User: The target is a GIY-YIG nuclease family protein from Kallipyga: MLNEKKTYTTYILKCSDGTYYTGYARSLEDRIRLHQEGRGAKYTRSRRPVRLAASWPFSSRSTAMKLEAAIKKCSHKEKEVLVQKKPSPKQMEEDFLKNNKSCS
The starting binder is a nanobody: QVQLVESGGGLVQPGGSLRLSCAASRSISSFFYSGWYRQAPGKERESVASHLRERVIEYADSVKGRFTISRDNAKNTVYLQMNSLKPEDTAVYYCTTLERGSDDQSWGQGTQVTVSS

Backbone model:
């Protein structure tokens, strides 16, 4: 989206054992390369190869970090729904982040 | 375990309307995902319309503009309003849901919709 170095991407990887890993990054391509090299995270190192299953770009680091935290709390089946349906970044923000504010 | 009961199916002429209801045994405000699928004879089950939490996230291309998914939290019910029905909408319609935090997706037993002149 924004190419002026203001993009922060929340992502889900599918690991070789069928499980999911959630993260965020400024350069998604670079971050995935680190994961494939065994330099991305301890969890994915032993579960390579990995593949990108879903991603959501944002202009705010805070939004990307909050969404990562919310997705990490999802069950395996919930993550499968997200990977299959791929809601837009706006829908993800509205459903996971702004609902908390509207209920308070 | 959430129990789901569909109702509102039936026989209707082309151009007609039906409203399907899916009554849930627990609060639908706790659902991570809910939706409607359908399966016609000899075909694979397909997604028709979906909510992620409380918001609509999907309609099948074949039903856009004709079908509307909605919900009533006070009645613990999810609805599918089907307008301008066509013979190709003939199928068994299933309600499904995933409760927040669960790994077990629940399915109703289905309700038959038949569109025939």
């Amino acid at each position: 989206m924004l190419n002026e170095k203001k993009t922060y991407t929340t992502y889900i990887l599918k690991c070789s054992d069928g499980t999911y890993y959630t993260g965020y990054a400024r350069s998604l391509e670079d971050r995935i390369r680190l994961h494939q090299e065994g330099r991305g995270a301890k969890y994915t190192r032993s579960r390579r190869p990995v593949r990108l299953a879903a991603s959501w770009p944002f202009s705010s680091r805070s939004t990307a970090m909050k969404l990562e935290a919310a997705i990490k709390k999802c069950s395996h089946k919930e993550k499968e729904v997200l990977v299959q349906k791929k809601p837009s970044p706006k829908q993800m923000e509205e459903d996971f982040l702004k609902n908390n504010k509207s209920c308070s | 375990q959430v129990q789901l009961v569909e109702s509102g199916g039936g026989l209707v002429q082309p151009g007609g309307s039906l409203r399907l209801s899916c009554a849930a045994s627990r609060s639908i405000s706790s659902f991570f995902y809910s939706g409607w699928y359908r399966q016609a004879p000899g075909k694979e089950r397909e997604s028709v319309a979906s909510h992620l939490r409380e918001r609509v996230i999907e309609y099948a291309d074949s039903v856009k503009g004709r079908f509307t998914i909605s919900r009533d939290n006070a009645k613990n019910t999810v609805y599918l309003q089907m307008n301008s029905l066509k013979p190709e909408d003939t199928a068994v319609y299933y309600c499904t849901t995933l409760e927040r935090g669960s790994d077990d997706q629940s399915w109703g037993q289905g309700t038959q919709v038949t569109v025939s002149s």
How does it sit, numbering each chain sequentially?

Advisor: It lies against a mostly helical patch. In CDR1, F32 rests on target E78, V81, L82 and F96. CDR2 forms salt bridges with target K85, E94 and D95, while CDR3 meets target S75 through E78. All structures and binding effects here are predictions and may be mistaken.

User: Summarise the effect of binder changes F32W, Y33Q and I57V.

Advisor: F32 covers that largely hydrophobic spot, Y33 touches target V81 and K85, and I57 meets target K85 and Q91. Predicted binding is greatly reduced. No reliable pose emerges, so contacts cannot identify the cause.

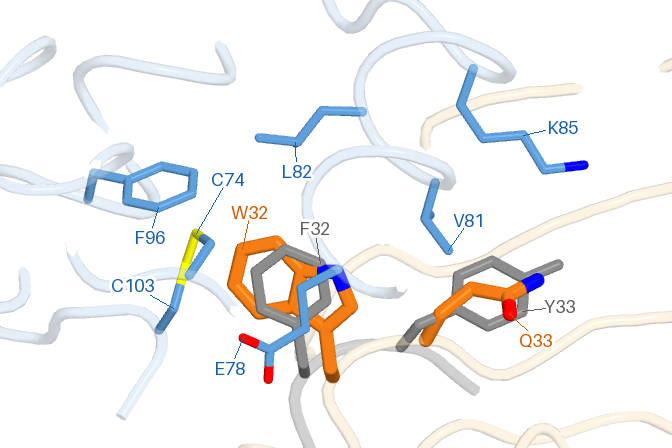
F32W and Y33Q near target V81, L82 and K85, with old side chains gray, new ones orange and target residues blue. Dashes in these pictures mark polar contacts in a single prediction; the text goes by what most predictions agree on, which may be fewer bonds.

User: What would you expect from F32H and Y33T, at those same sites, plus R100A, where arginine grazes target E78?

Advisor: Expect much weaker binding, with no dependable placement. Smaller, more polar CDR1 residues may cover the hydrophobic surface poorly.

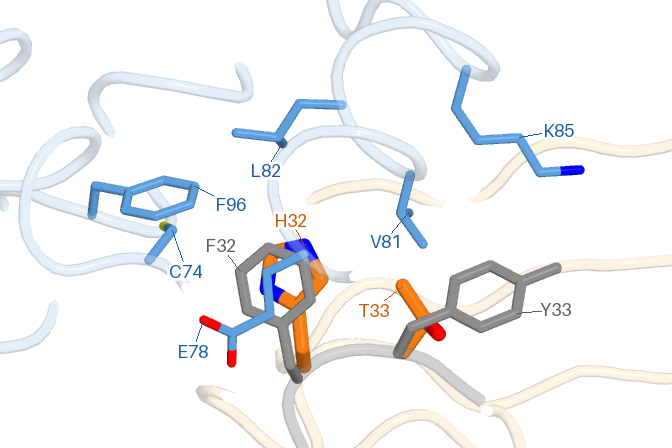
F32H and Y33T overlaid on the parent pose, near target V81, L82 and F96.

User: E58 pairs with target K85, and D103 hydrogen-bonds to target S75, H76 and K77. Is the E58L, D103Y variant predicted to bind more strongly?

Advisor: No, it appears to bind far more weakly, and its pose is uncertain. Losing both acidic groups near target lysines may be costly.

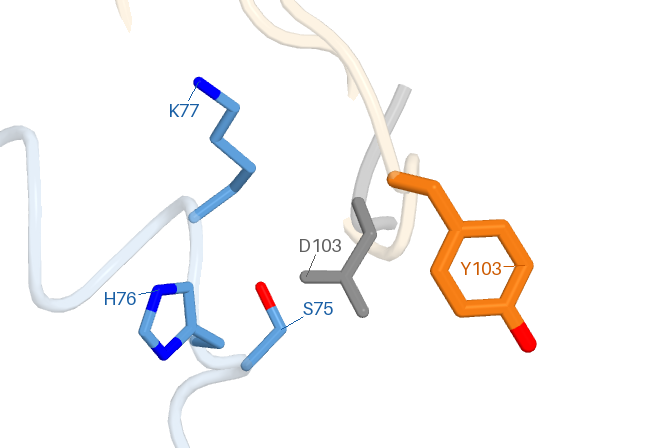
D103Y beside target S75, H76 and K77.

User: Summarise the consequence of L98I with S102R.

Advisor: L98 leans on target K77 and E78, and binder S102 bonds through its backbone to target S75. Predicted binding is essentially unaltered. I98 keeps only the K77 contact, while R102 retains the backbone bond, which needs no particular side chain.

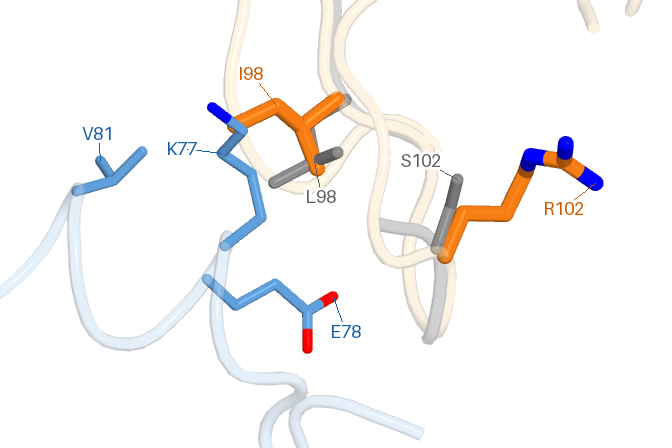
L98I and S102R with target K77, E78 and V81.

User: What would you expect from R55N, given the arginine's salt bridges to target E94 and D95?

Advisor: Expect stronger binding, probably. N55 makes a backbone hydrogen bond to target D95, and binder R53 gains a salt bridge there, although binder E58 loses its own to target K85. R53 may be the better-placed partner for that acid. This becomes the parent sequence, on which subsequent changes build.

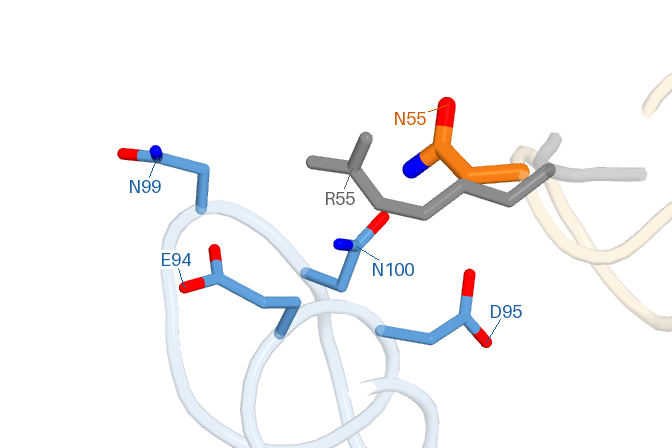
R55N beside target E94 and D95.

User: L52 touches target P87, and V56 touches target Q91 and D95. Is L52I with V56I predicted to bind more strongly?

Advisor: Yes, it appears to. I52 now meets target V81 and K85, I56 adds target P87, and binder S50 hydrogen-bonds to K85. The pair probably fills this surface more snugly, and both changes are kept.

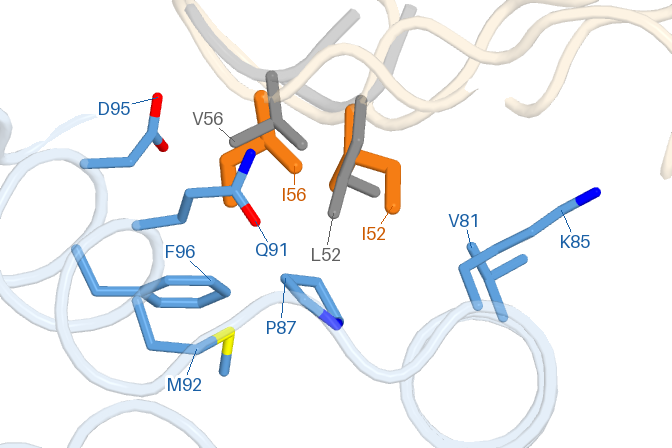
L52I and V56I against target V81, K85, P87 and Q91.

User: Summarise the effect of N55V, I57V and D103P.

Advisor: N55 bonds to target D95, I57 brushes target Q91, and D103 holds target S75 through K77. Modelled binding is about unaltered. P103 loses the hydrogen bonds, while V55 adds packing on D95 and V57 a backbone bond to Q91, perhaps compensating.

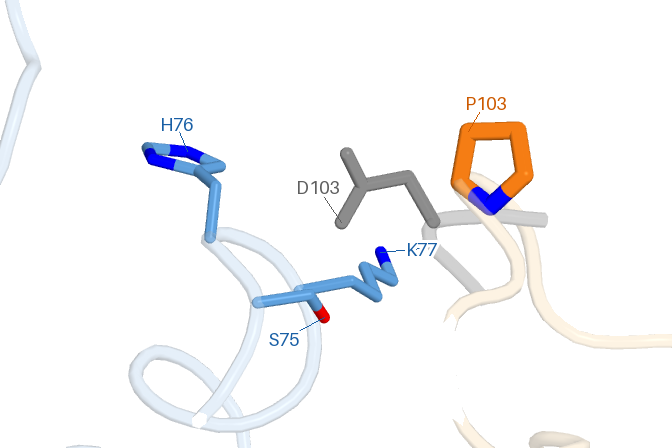
D103P beside target S75, H76 and K77.

User: What would you expect from F32H, E54Q and R100F?

Advisor: F32 occupies its hydrophobic site, E54's backbone bonds to target D95, and R100 skims target E78, S102 and C103. Expect far weaker binding, with no settled pose. F32H is again a suspect, though it is not isolated.

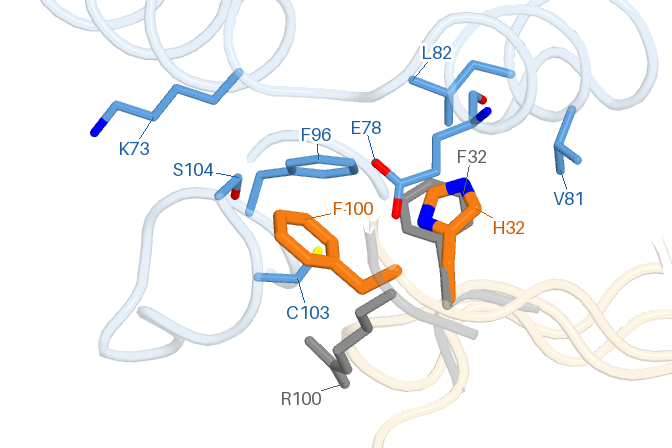
F32H and R100F overlaid on the parent pose, near target E78, F96 and C103.

User: Y33 touches target V81 and K85, and D103 bonds to target S75 through K77. Is Y33L with D103V predicted to bind more strongly?

Advisor: No, it appears comparable. L33 keeps the V81 contact and V103 hardly reaches K77, suggesting that neither the tyrosine ring nor the aspartate's bonds are essential. The parent sequence stays.

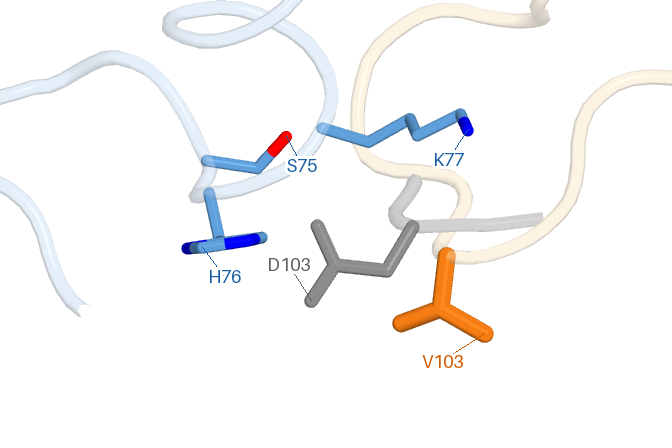
D103V near target S75, H76 and K77.

User: Summarise the consequence of that same Y33L paired with E54Y, where the backbone bonds to target D95.

Advisor: Enhanced binding is predicted. L33 still touches target V81, while Y54 keeps the backbone bond and also lies against D95. That added packing plausibly helps, though the changes come together. Both enter the parent sequence.

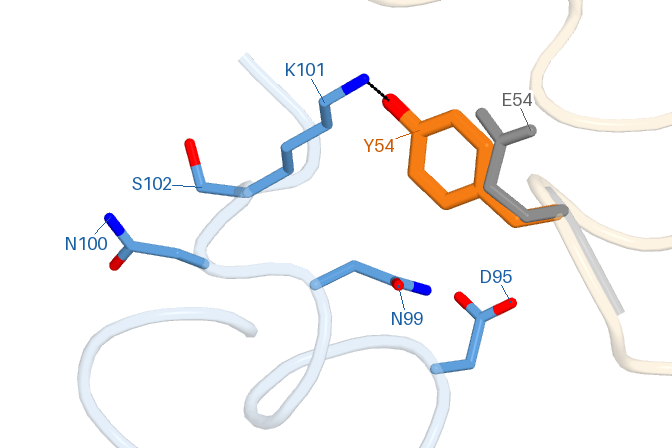
E54Y near target D95, N99 and K101.

User: What would you expect from L33R, I56V and D103Y?

Advisor: L33 contacts target V81, I56 spans target P87, Q91 and D95, and D103 holds target S75 through K77. Expect much weaker binding, without a trustworthy pose. Positive charge near target K85, lost packing or tyrosine's bulk could each contribute.

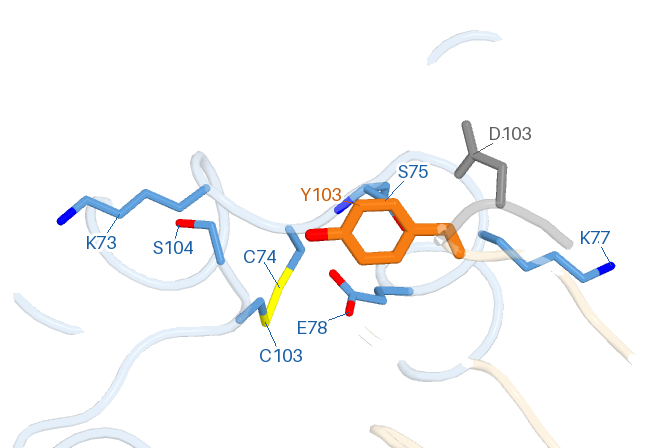
D103Y overlaid on the parent pose, near target S75, K77 and E78.

User: Is D103N alone, at that same hydrogen-bonding site, predicted to bind more strongly?

Advisor: No, it appears comparable. N103 preserves the bonds to target S75 and the backbone of H76 and K77, so the charge seems dispensable. The parent sequence keeps D103.

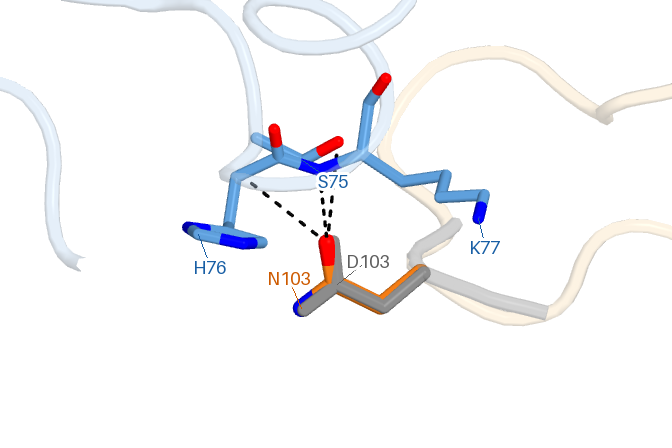
D103N beside target S75, H76 and K77.

User: Summarise the effect of F32N, R53G and L98R.

Advisor: F32 covers its hydrophobic site, R53 engages target D95 and F96, and L98 meets target K77 and E78. Predicted binding is sharply reduced, and no clear pose forms. Disturbing all three loops probably removes too much support.

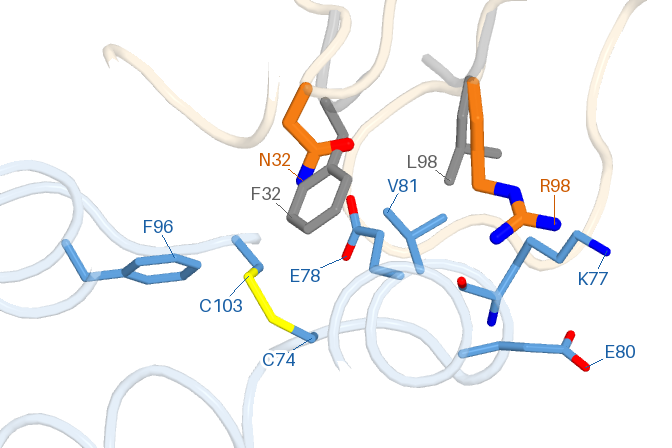
F32N and L98R overlaid on the parent pose, near target K77, E78 and V81.

User: R53 pairs with target D95, and D103 bonds to target S75 through K77. What would you expect from R53D with D103L?

Advisor: Expect far weaker binding, likely. The placement is unresolved, but an acid facing D95 could turn attraction into repulsion. D103L may contribute too.

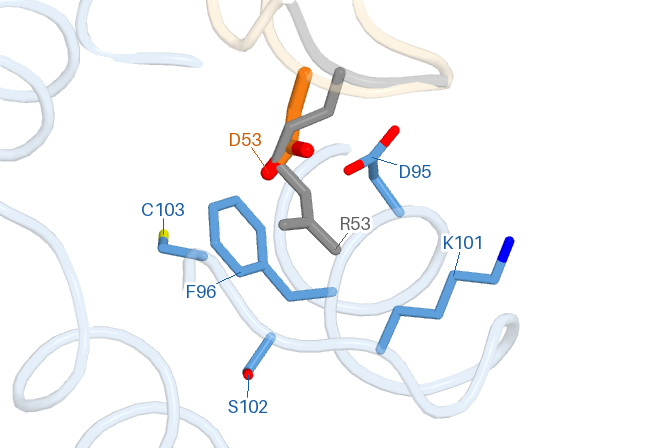
R53D overlaid on the parent pose, near target D95 and F96.

User: I28 has no steady contact, R53 has that salt bridge, and Q105 touches target K77. Is the I28V, R53K, Q105E variant predicted to bind more strongly?

Advisor: No, it appears much weaker. K53 still touches target D95 and F96 but loses the salt bridge, while E105 gains one with K77. Arginine's forked tip may matter beyond its charge, though no change is isolated.

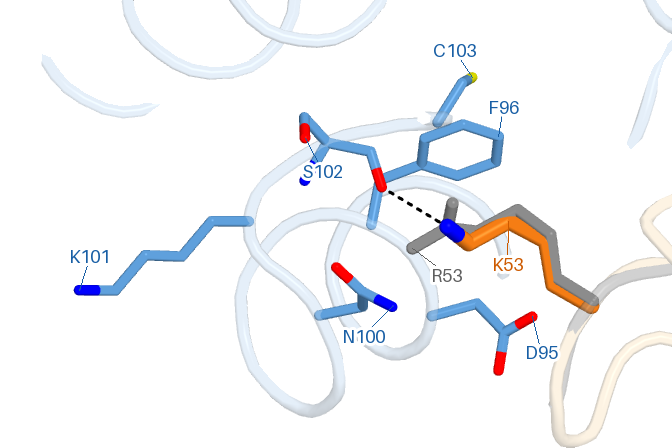
R53K near target D95, F96 and K101.

User: Summarise the consequence of L33Y with R100P.

Advisor: L33 touches target V81, and R100 grazes target E78. Computed binding is roughly unaltered, so neither change is kept. Y33 regains target K85 and P100 stays peripheral, suggesting that position 33 accepts leucine or tyrosine.

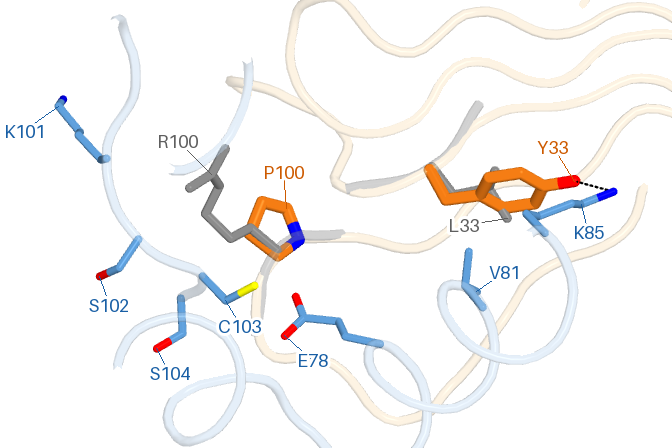
L33Y and R100P with target E78, V81 and K85.

User: What would you expect from I52Y, where isoleucine nestles against target V81 and K85?

Advisor: Expect much weaker binding, with no convincing pose. This single change accounts for the drop, probably because the ring is too large for the space.

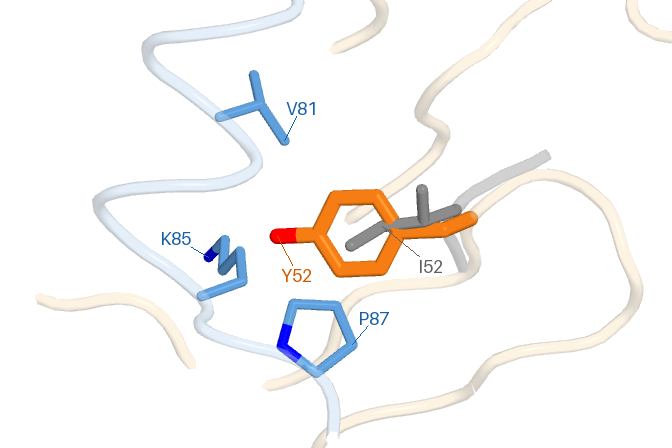
I52Y overlaid on the parent pose, near target V81, K85 and P87.

User: I56 spans target P87, Q91 and D95, E58 hydrogen-bonds to Q91, and R100 grazes target E78. Is the I56M, E58T, R100Y variant predicted to bind more strongly?

Advisor: Yes, it appears to. M56 also reaches target M92 and F96, Y100 meets target S104, and T58 makes only glancing contact. The broader packing may outweigh the lost hydrogen bonds to target S75 and binder F32's lost contact with F96. All three join the parent sequence.

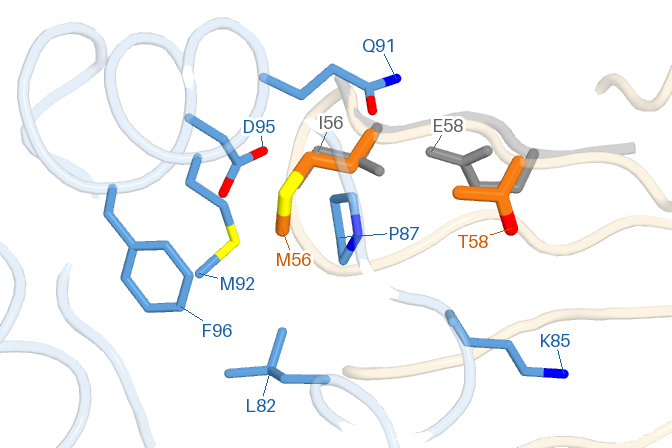
I56M and E58T near target P87, Q91, M92 and F96.

User: Summarise the effect of R53G, Y54G and M56I.

Advisor: R53 engages target D95, F96 and K101, Y54 lies along target D95, N99 and K101, and M56 has the reach just described. Predicted binding is greatly reduced, with no reliable pose. The glycines probably strip away contacts and loosen CDR2.

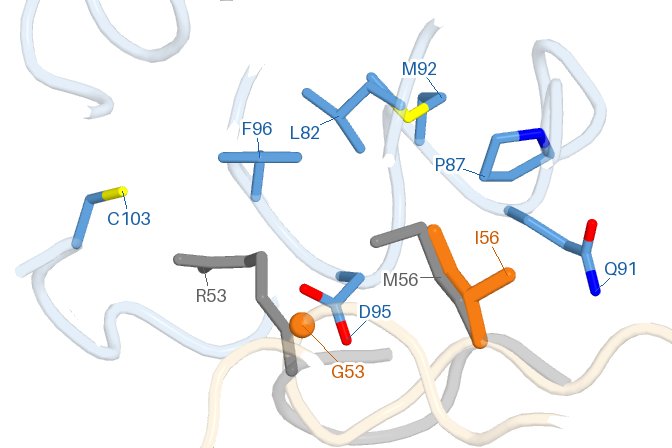
M56I and R53G overlaid on the parent pose, near target M92, D95 and F96.

User: Which design comes out best overall?

Advisor: The one carrying Y33L, L52I, E54Y, R55N, V56M, E58T and R100Y, predicted to bind far better than the start: QVQLVESGGGLVQPGGSLRLSCAASRSISSFFLSGWYRQAPGKERESVASHIRYNMITYADSVKGRFTISRDNAKNTVYLQMNSLKPEDTAVYYCTTLEYGSDDQSWGQGTQVTVSS

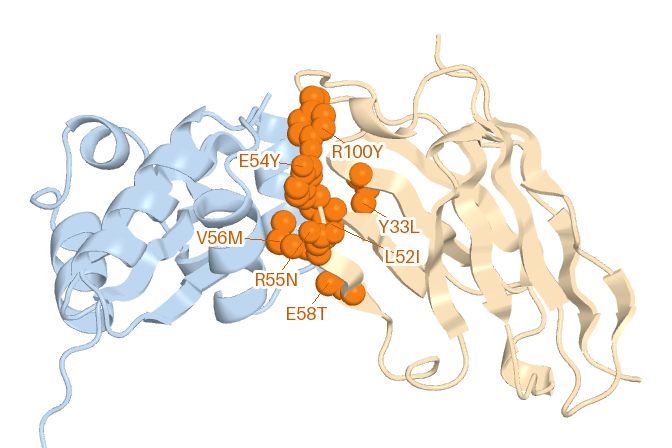
The final complex, with the target pale blue, the binder pale orange and side chains that differ from the start as orange spheres.

User: What does this target want from a binder?

Advisor: The predictions favor hydrophobic cover around target V81 and L82, with phenylalanine at binder position 32, leucine or tyrosine at 33, and a compact aliphatic residue such as isoleucine at 52. Beside them, the hydroxyls of binder Y37, S47 and S50 hydrogen-bond to target K85.

Around target D95, they favor arginine at binder position 53 for the salt bridge, tyrosine at 54 for packing, asparagine over arginine at 55, and a flexible hydrophobic residue such as methionine at 56, reaching target M92 and F96. In CDR3, L98 and Q105 rest against target K77, while positions 100 and 103 tolerate several side chains.

The clearest thing to avoid is tyrosine at 52. Every variant replacing F32 or R53, or putting tyrosine at 103, is also predicted to bind much more weakly, though always alongside other changes.